The target was a WXG100 family type VII secretion target from Actinocatenispora.

Target sequence: MSRMEIDTRAVRRYAPGLGDVASDLADALSTLNEALDADGGAWGDDKYGQAFLKNYGKPAKSTAHSIKQVVHGIRQMRENLVTAADNYDQTEDANTFTT

Starting minibinder sequence: EEEEEEEEEEIEEEIEEFAKEFSRILKILEEFEKINKKLLKEAEKDGDSKLAKAIKALLKKVNSAKERVEKMIKILS

Backbone model:
Amino acid sequence: MSRMEIDTRAVRRYAPGLGDVASDLADALSTLNEALDADGGAWGDDKYGQAFLKNYGKPAKSTAHSIKQVVHGIRQMRENLVTAADNYDQTEDANTFTT
Amino acid sequence: EEEEEEEEEEIEEEIEEFAKEFSRILKILEEFEKINKKLLKEAEKDGDSKLAKAIKALLKKVNSAKERVEKMIKILS
Repeated sequence: MSRMEIDTRAVRRYAPGLGDVASDLADALSTLNEALDADGGAWGDDKYGQAFLKNYGKPAKSTAHSIKQVVHGIRQMRENLVTAADNYDQTEDANTFTT
Repeated sequence: EEEEEEEEEEIEEEIEEFAKEFSRILKILEEFEKINKKLLKEAEKDGDSKLAKAIKALLKKVNSAKERVEKMIKILS
């Protein structure tokens, strides 16, 4: 059982939803930033930022950057997953198609 | 022969790396969710309706993202 089984149908079926939640996360972060924003993104110097630091032990701005990186990472991985599934299927189709 | 084996190994390694990255993302989302649930309660207690609504919307999207990421990890496993 050294062979990995990749369910490329499932990858293709569920990959678009990753893009949707990434976009929704980005929109929700913008909405939160607007609710906090007296001076253009106050994720560290307001009551939310202070409460965030108290409960999390890190500045809210640092966490906001991490979540923005999560949004970017999900989008990048969605693209890379679809490419990987395509490459895998093309290898399988080539072997089957010519016989 | 060597090229075919190398290509399959590279694809499998990529997929293993994707699963690791999704697991890292899931941990970040779980921590973010936990903190914002507590901050939501504080905003409601303070009567800050605009902030509470924004945090509720954020938590809904965080939960959806967690579910999608968990499912992708399972697919890639």

All structures and outcomes were computed, and none was confirmed by experiment.

The first design combined alanine 65 to glutamate with lysine 71 to isoleucine, and was predicted to be detrimental. Binder Ala65 had rested against target Val21 and Leu25, and Lys71 against target Tyr14. The variant could not be placed reliably, perhaps because glutamate brought charge to a nonpolar patch.

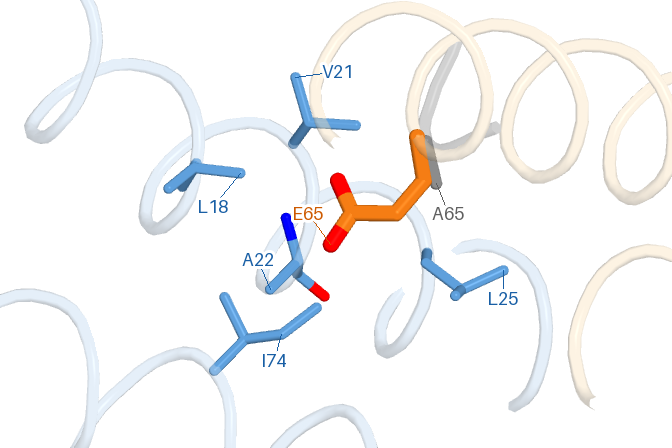
Alanine 65 to glutamate near target Val21 and Leu25, with the old side chain gray, the new one orange and target residues blue. The close-ups each come from a single predicted structure, whose polar contacts are dashed; the text goes by what most predictions agree on, which may be fewer bonds.

Changing isoleucine 25 to valine and isoleucine 28 to valine appeared neutral for predicted binding. The shorter side chains kept their contacts, Val25 with target Val70 and Ile74, and Val28 with target Val70. The starting design remained the current lead.

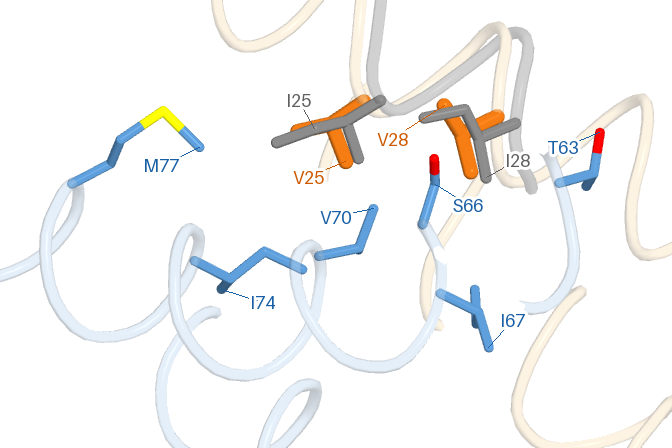
Isoleucines 25 and 28 to valine, near target Ser66, Val70 and Ile74.

With isoleucine 35 to valine and glutamate 42 to proline introduced, modelled affinity held steady. Binder position 35 lost target Phe52 and Tyr56 and only grazed Pro59, while the new proline brushed target Asn55. The contacts did not explain why these losses cost so little.

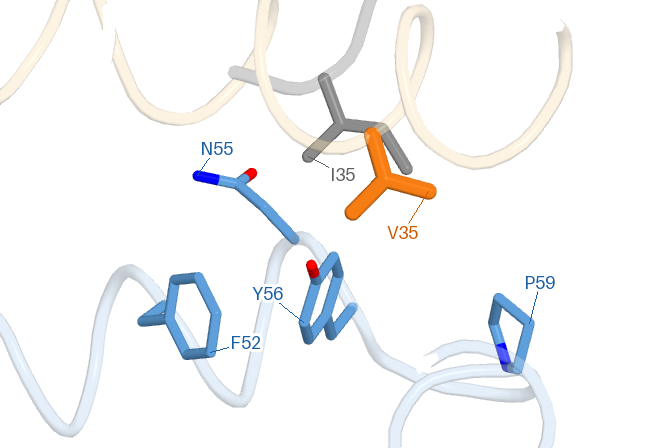
Isoleucine 35 to valine, near target Phe52, Tyr56 and Pro59.

Modelling isoleucine 11 to leucine with alanine 65 to valine suggested essentially unchanged binding. Binder Leu11 still met target Tyr88, and Val65 still met target Val21 and Leu25, so both sites apparently accepted modest aliphatic changes.

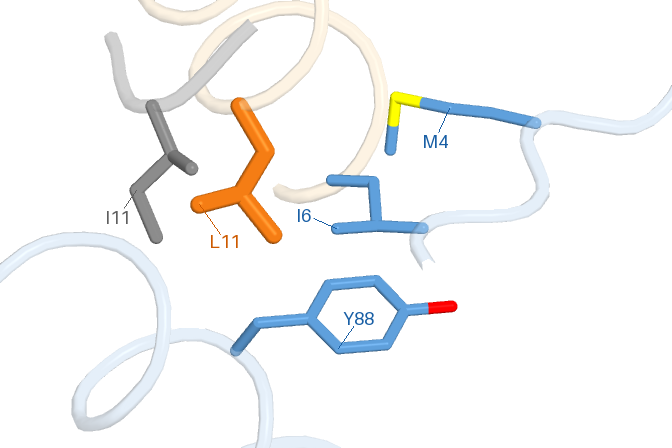
Isoleucine 11 to leucine, near target Tyr88.

A design carrying isoleucine 15 to arginine, phenylalanine 22 to histidine, isoleucine 28 to alanine and lysine 61 to arginine was predicted to be severely detrimental. Binder Ile15 had contacted target Met4 and Ile6, Phe22 target Leu18, Met77 and Leu81, and Ile28 target Val70. Binder Lys61 had formed a salt bridge with target Asp24. No dependable complex emerged, plausibly because three hydrophobic side chains became polar or smaller at once.

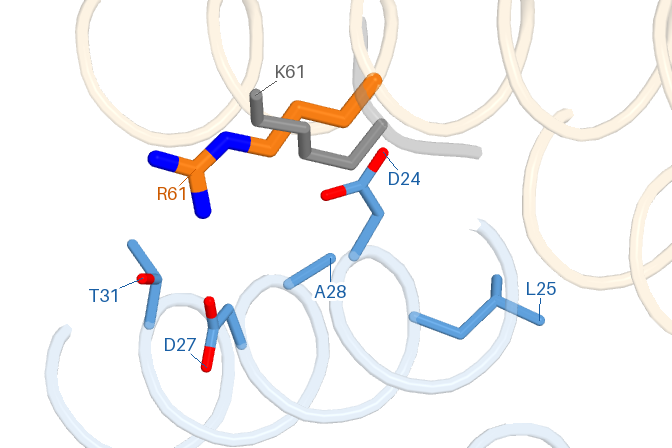
Lysine 61 to arginine, near target Asp24, Leu25 and Ala28.

Isoleucine 28 to leucine with alanine 54 to arginine appeared to compromise predicted binding. Binder Leu28 kept target Val70, but position 54 exchanged target Leu32 for Ala35 while retaining Thr31. Binder Leu39 also lost target Tyr48. The long, charged arginine may have fitted poorly, although its effect was not isolated.

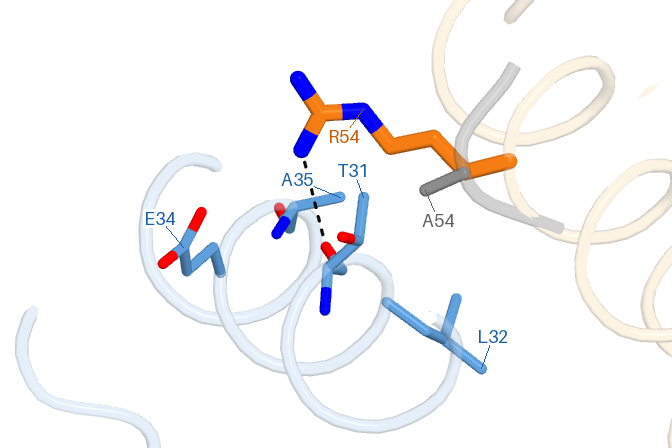
Alanine 54 to arginine, near target Thr31, Leu32 and Ala35.

With phenylalanine 18 to tryptophan, glutamate 21 to valine, isoleucine 35 to tryptophan and alanine 65 to tyrosine introduced, computed affinity fell sharply. Binder Phe18 had lain against target Met77, Asn80 and Leu81, with Glu21 also touching that methionine. The binding mode became uncertain. Three enlarged side chains may have crowded the interface, particularly the tyrosine facing target Val21 and Leu25.

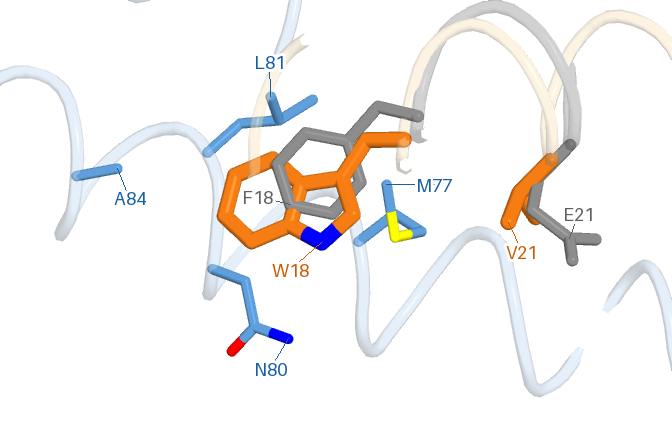
Phenylalanine 18 to tryptophan and glutamate 21 to valine, near target Met77, Asn80 and Leu81.

Predictions for phenylalanine 18 to leucine with isoleucine 75 to alanine suggested similar binding. Binder Leu18 preserved the phenylalanine's contacts, so a ring seemed dispensable there. Binder Ala75 lost target Tyr14 but kept Ala10 and Val11, and gained a possibly compensating backbone hydrogen bond to target Asp7.

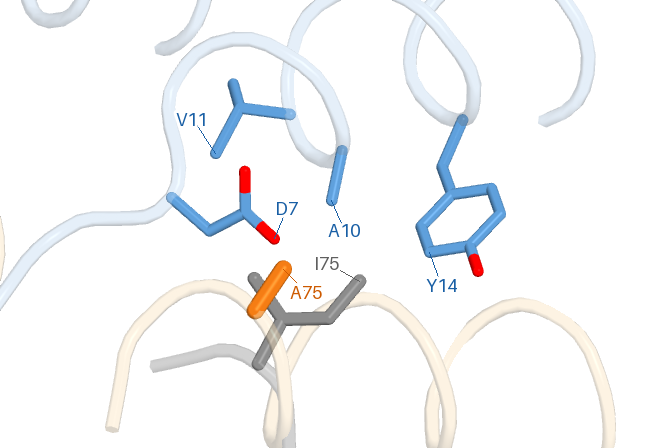
Isoleucine 75 to alanine, near target Asp7, Ala10, Val11 and Tyr14.

The design pairing alanine 57 to methionine with leucine 58 to lysine was judged highly detrimental in the model. Binder Leu58 had sat against target Ala28, which binder Ala57 only skimmed. No credible arrangement was found, possibly because lysine put charge where a hydrophobic side chain had been sheltered.

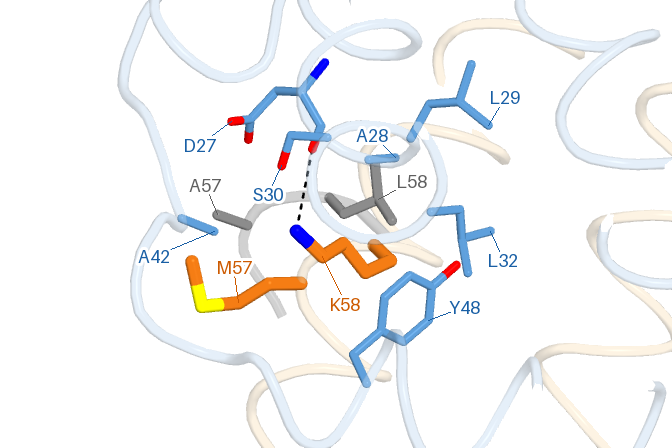
Leucine 58 to lysine and alanine 57 to methionine, near target Ala28 and Leu32.

Phenylalanine 22 to leucine with methionine 72 to aspartate appeared to weaken predicted binding greatly. Both original residues had contacted target Leu18 and Leu81, and binder Met72 also reached target Tyr14. The complex became unreliable, as might follow from shrinking one side chain and charging the other over the same hydrophobic patch.

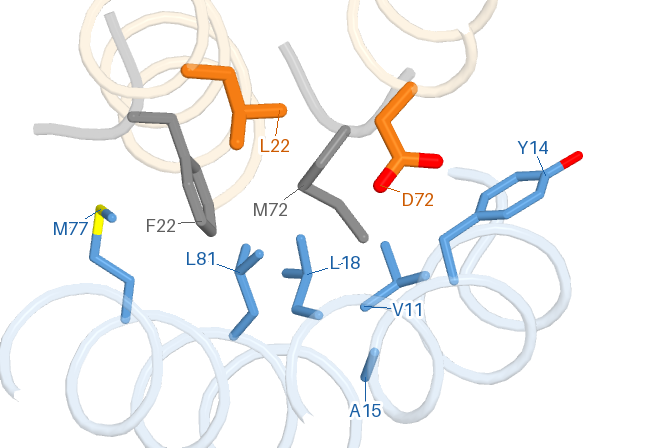
Methionine 72 to aspartate and phenylalanine 22 to leucine, near target Tyr14, Leu18 and Leu81.

With glutamate 14 to aspartate, phenylalanine 22 to leucine, lysine 71 to valine and leucine 76 to phenylalanine introduced, expected affinity fell. Binder Glu14 had scarcely reached target Ala84, whereas Phe22 and Leu76 shared target Leu81 and Lys71 met target Tyr14. Reshaping this cluster may explain the uncertain placement, but no single replacement could be blamed.

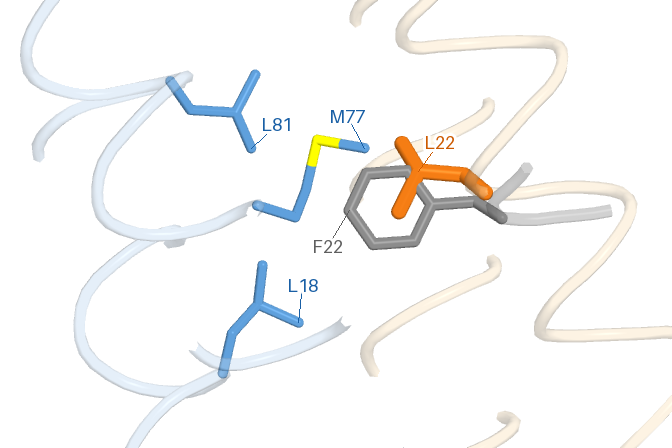
Phenylalanine 22 to leucine, near target Leu18, Met77 and Leu81.

Modelling aspartate 46 to arginine with arginine 68 to leucine suggested better binding. Binder position 46, previously without a steady partner, reached target Tyr48. Binder Leu68 kept target Gly17 and Val21 and added Tyr14 and Leu18, a largely nonpolar surface that probably suited leucine. Although binder Phe32 and Ile35 lost target Phe52, this design became the current lead.

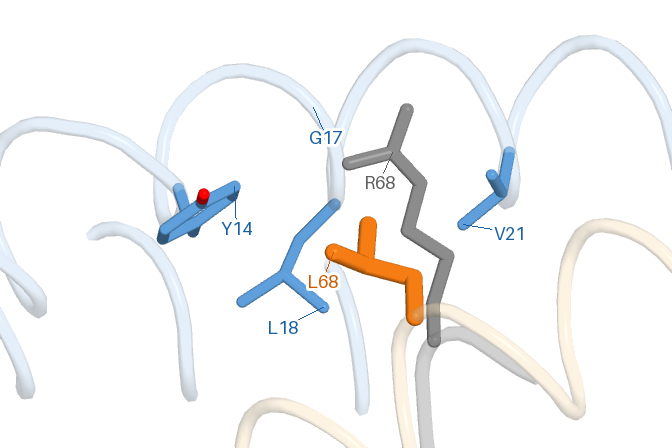
Arginine 68 to leucine, near target Tyr14, Gly17, Leu18 and Val21.

Glutamate 21 to histidine with isoleucine 25 to asparagine was predicted to be inconsequential and was not retained. Binder His21 still touched target Met77, while Asn25 kept target Val70 but lost Ile74. Position 25 thus seemed tolerant despite its hydrophobic neighbors.

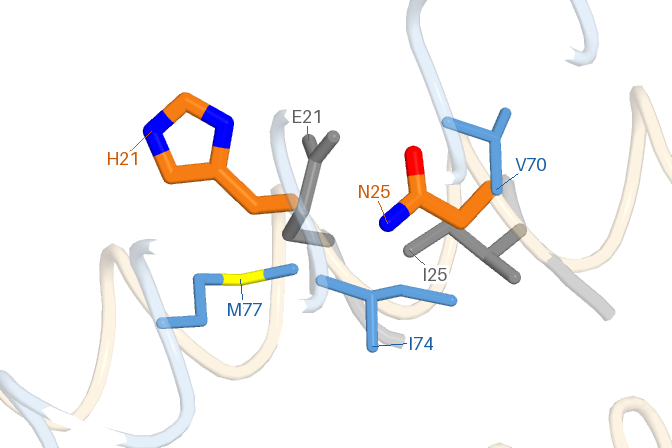
Isoleucine 25 to asparagine and glutamate 21 to histidine, near target Val70, Ile74 and Met77.

Phenylalanine 32 to tryptophan with glutamate 42 to phenylalanine appeared to boost predicted binding. Binder Trp32 retained target Thr63 and Ile67 and extended to Ala28 and Leu29. Binder Phe42 met target Trp43, Gly49 and Phe52, where glutamate had made no lasting contact. The added aromatic packing presumably outweighed the lost salt bridge between binder Lys61 and target Asp24. Both replacements entered the current lead.

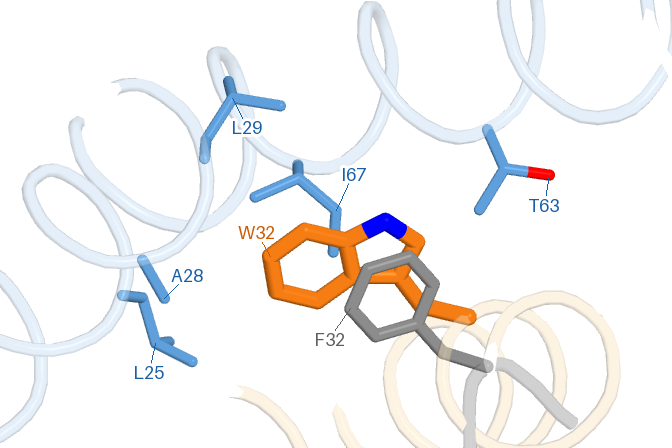
Phenylalanine 32 to tryptophan, near target Ala28, Leu29, Thr63 and Ile67.

With glutamate 8 to lysine, isoleucine 15 to valine, phenylalanine 18 to tyrosine and isoleucine 35 to leucine introduced, modelled affinity rose. At binder position 8, a like-charge approach to target Glu92 became a salt bridge, though a hydrogen bond to target Asn95 disappeared. Binder Tyr18 kept the old contacts and hydrogen-bonded to target Asn80. Binder Val15 retained only target Ile6, and Leu35 traded target Ala60 for Tyr56. The new polar pairings may have helped, but credit could not be divided. All four joined the current lead.

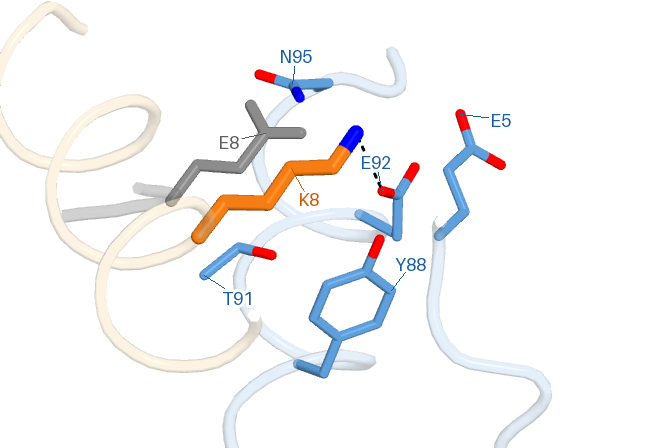
Glutamate 8 to lysine, near target Tyr88, Thr91 and Glu92.

Predictions for glutamate 21 to arginine with glutamate 31 to lysine suggested little change in binding. Binder position 21 still contacted target Met77, and position 31 still grazed target Thr63. Neither had a charged partner, which probably made the reversals unimportant.

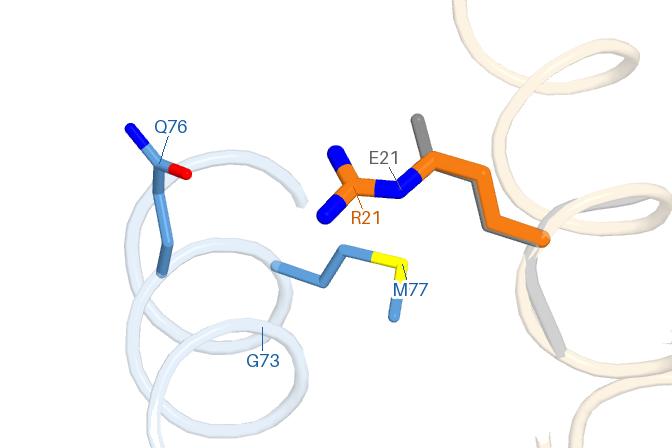
Glutamate 21 to arginine, near target Met77.

The design with lysine 8 to tyrosine, glutamate 16 to serine, leucine 39 to histidine and alanine 65 to valine was predicted to be detrimental. Binder Tyr8 replaced the salt bridge to target Glu92 with a hydrogen bond. Binder His39 lost target Trp43 and Tyr56, keeping Phe52 and adding Leu36. These changes seemed the likelier causes, since Ser16 remained peripheral and Val65 had been tolerated earlier.

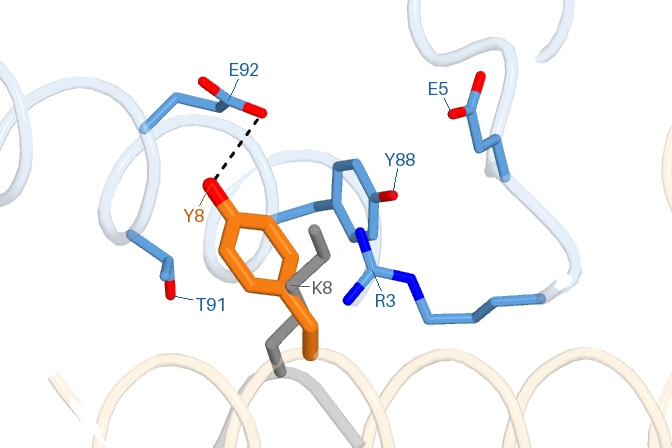
Lysine 8 to tyrosine, near target Tyr88, Thr91 and Glu92.

The best design, predicted to bind far better than the start, carried Lys8, Val15, Tyr18, Trp32, Leu35, Phe42, Arg46 and Leu68. In its confidently modelled complex, binder Arg46 formed a salt bridge with target Asp46.

Final sequence: EEEEEEEKEEIEEEVEEYAKEFSRILKILEEWEKLNKKLLKFAEKRGDSKLAKAIKALLKKVNSAKELVEKMIKILS

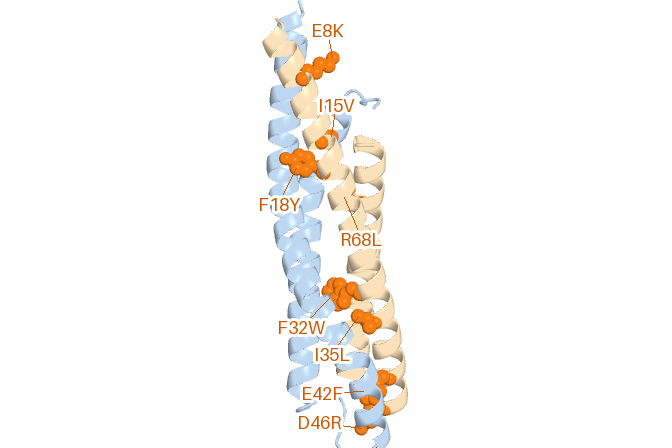
The final complex, with the target pale blue, the binder pale orange and side chains differing from the start as orange spheres.

Overall, the predictions favored hydrophobic coverage of the target's helices. This came from binder Phe22, Leu68 and Met72 around target Leu18, binder Trp32 and Leu58 at target Ala28, and binder Leu39 and Phe42 against target Trp43 and Phe52. They also favored positive charges at binder positions 8 and 46, facing target Glu92 and Asp46, and a tyrosine at 18 able to hydrogen-bond to target Asn80. Binder positions 21, 25 and 31 were permissive. The changes to avoid, all inferred from combined replacements, were charge at binder positions 15, 54, 58, 65 and 72, very bulky rings at 18, 35 and 65, and loss of Phe22.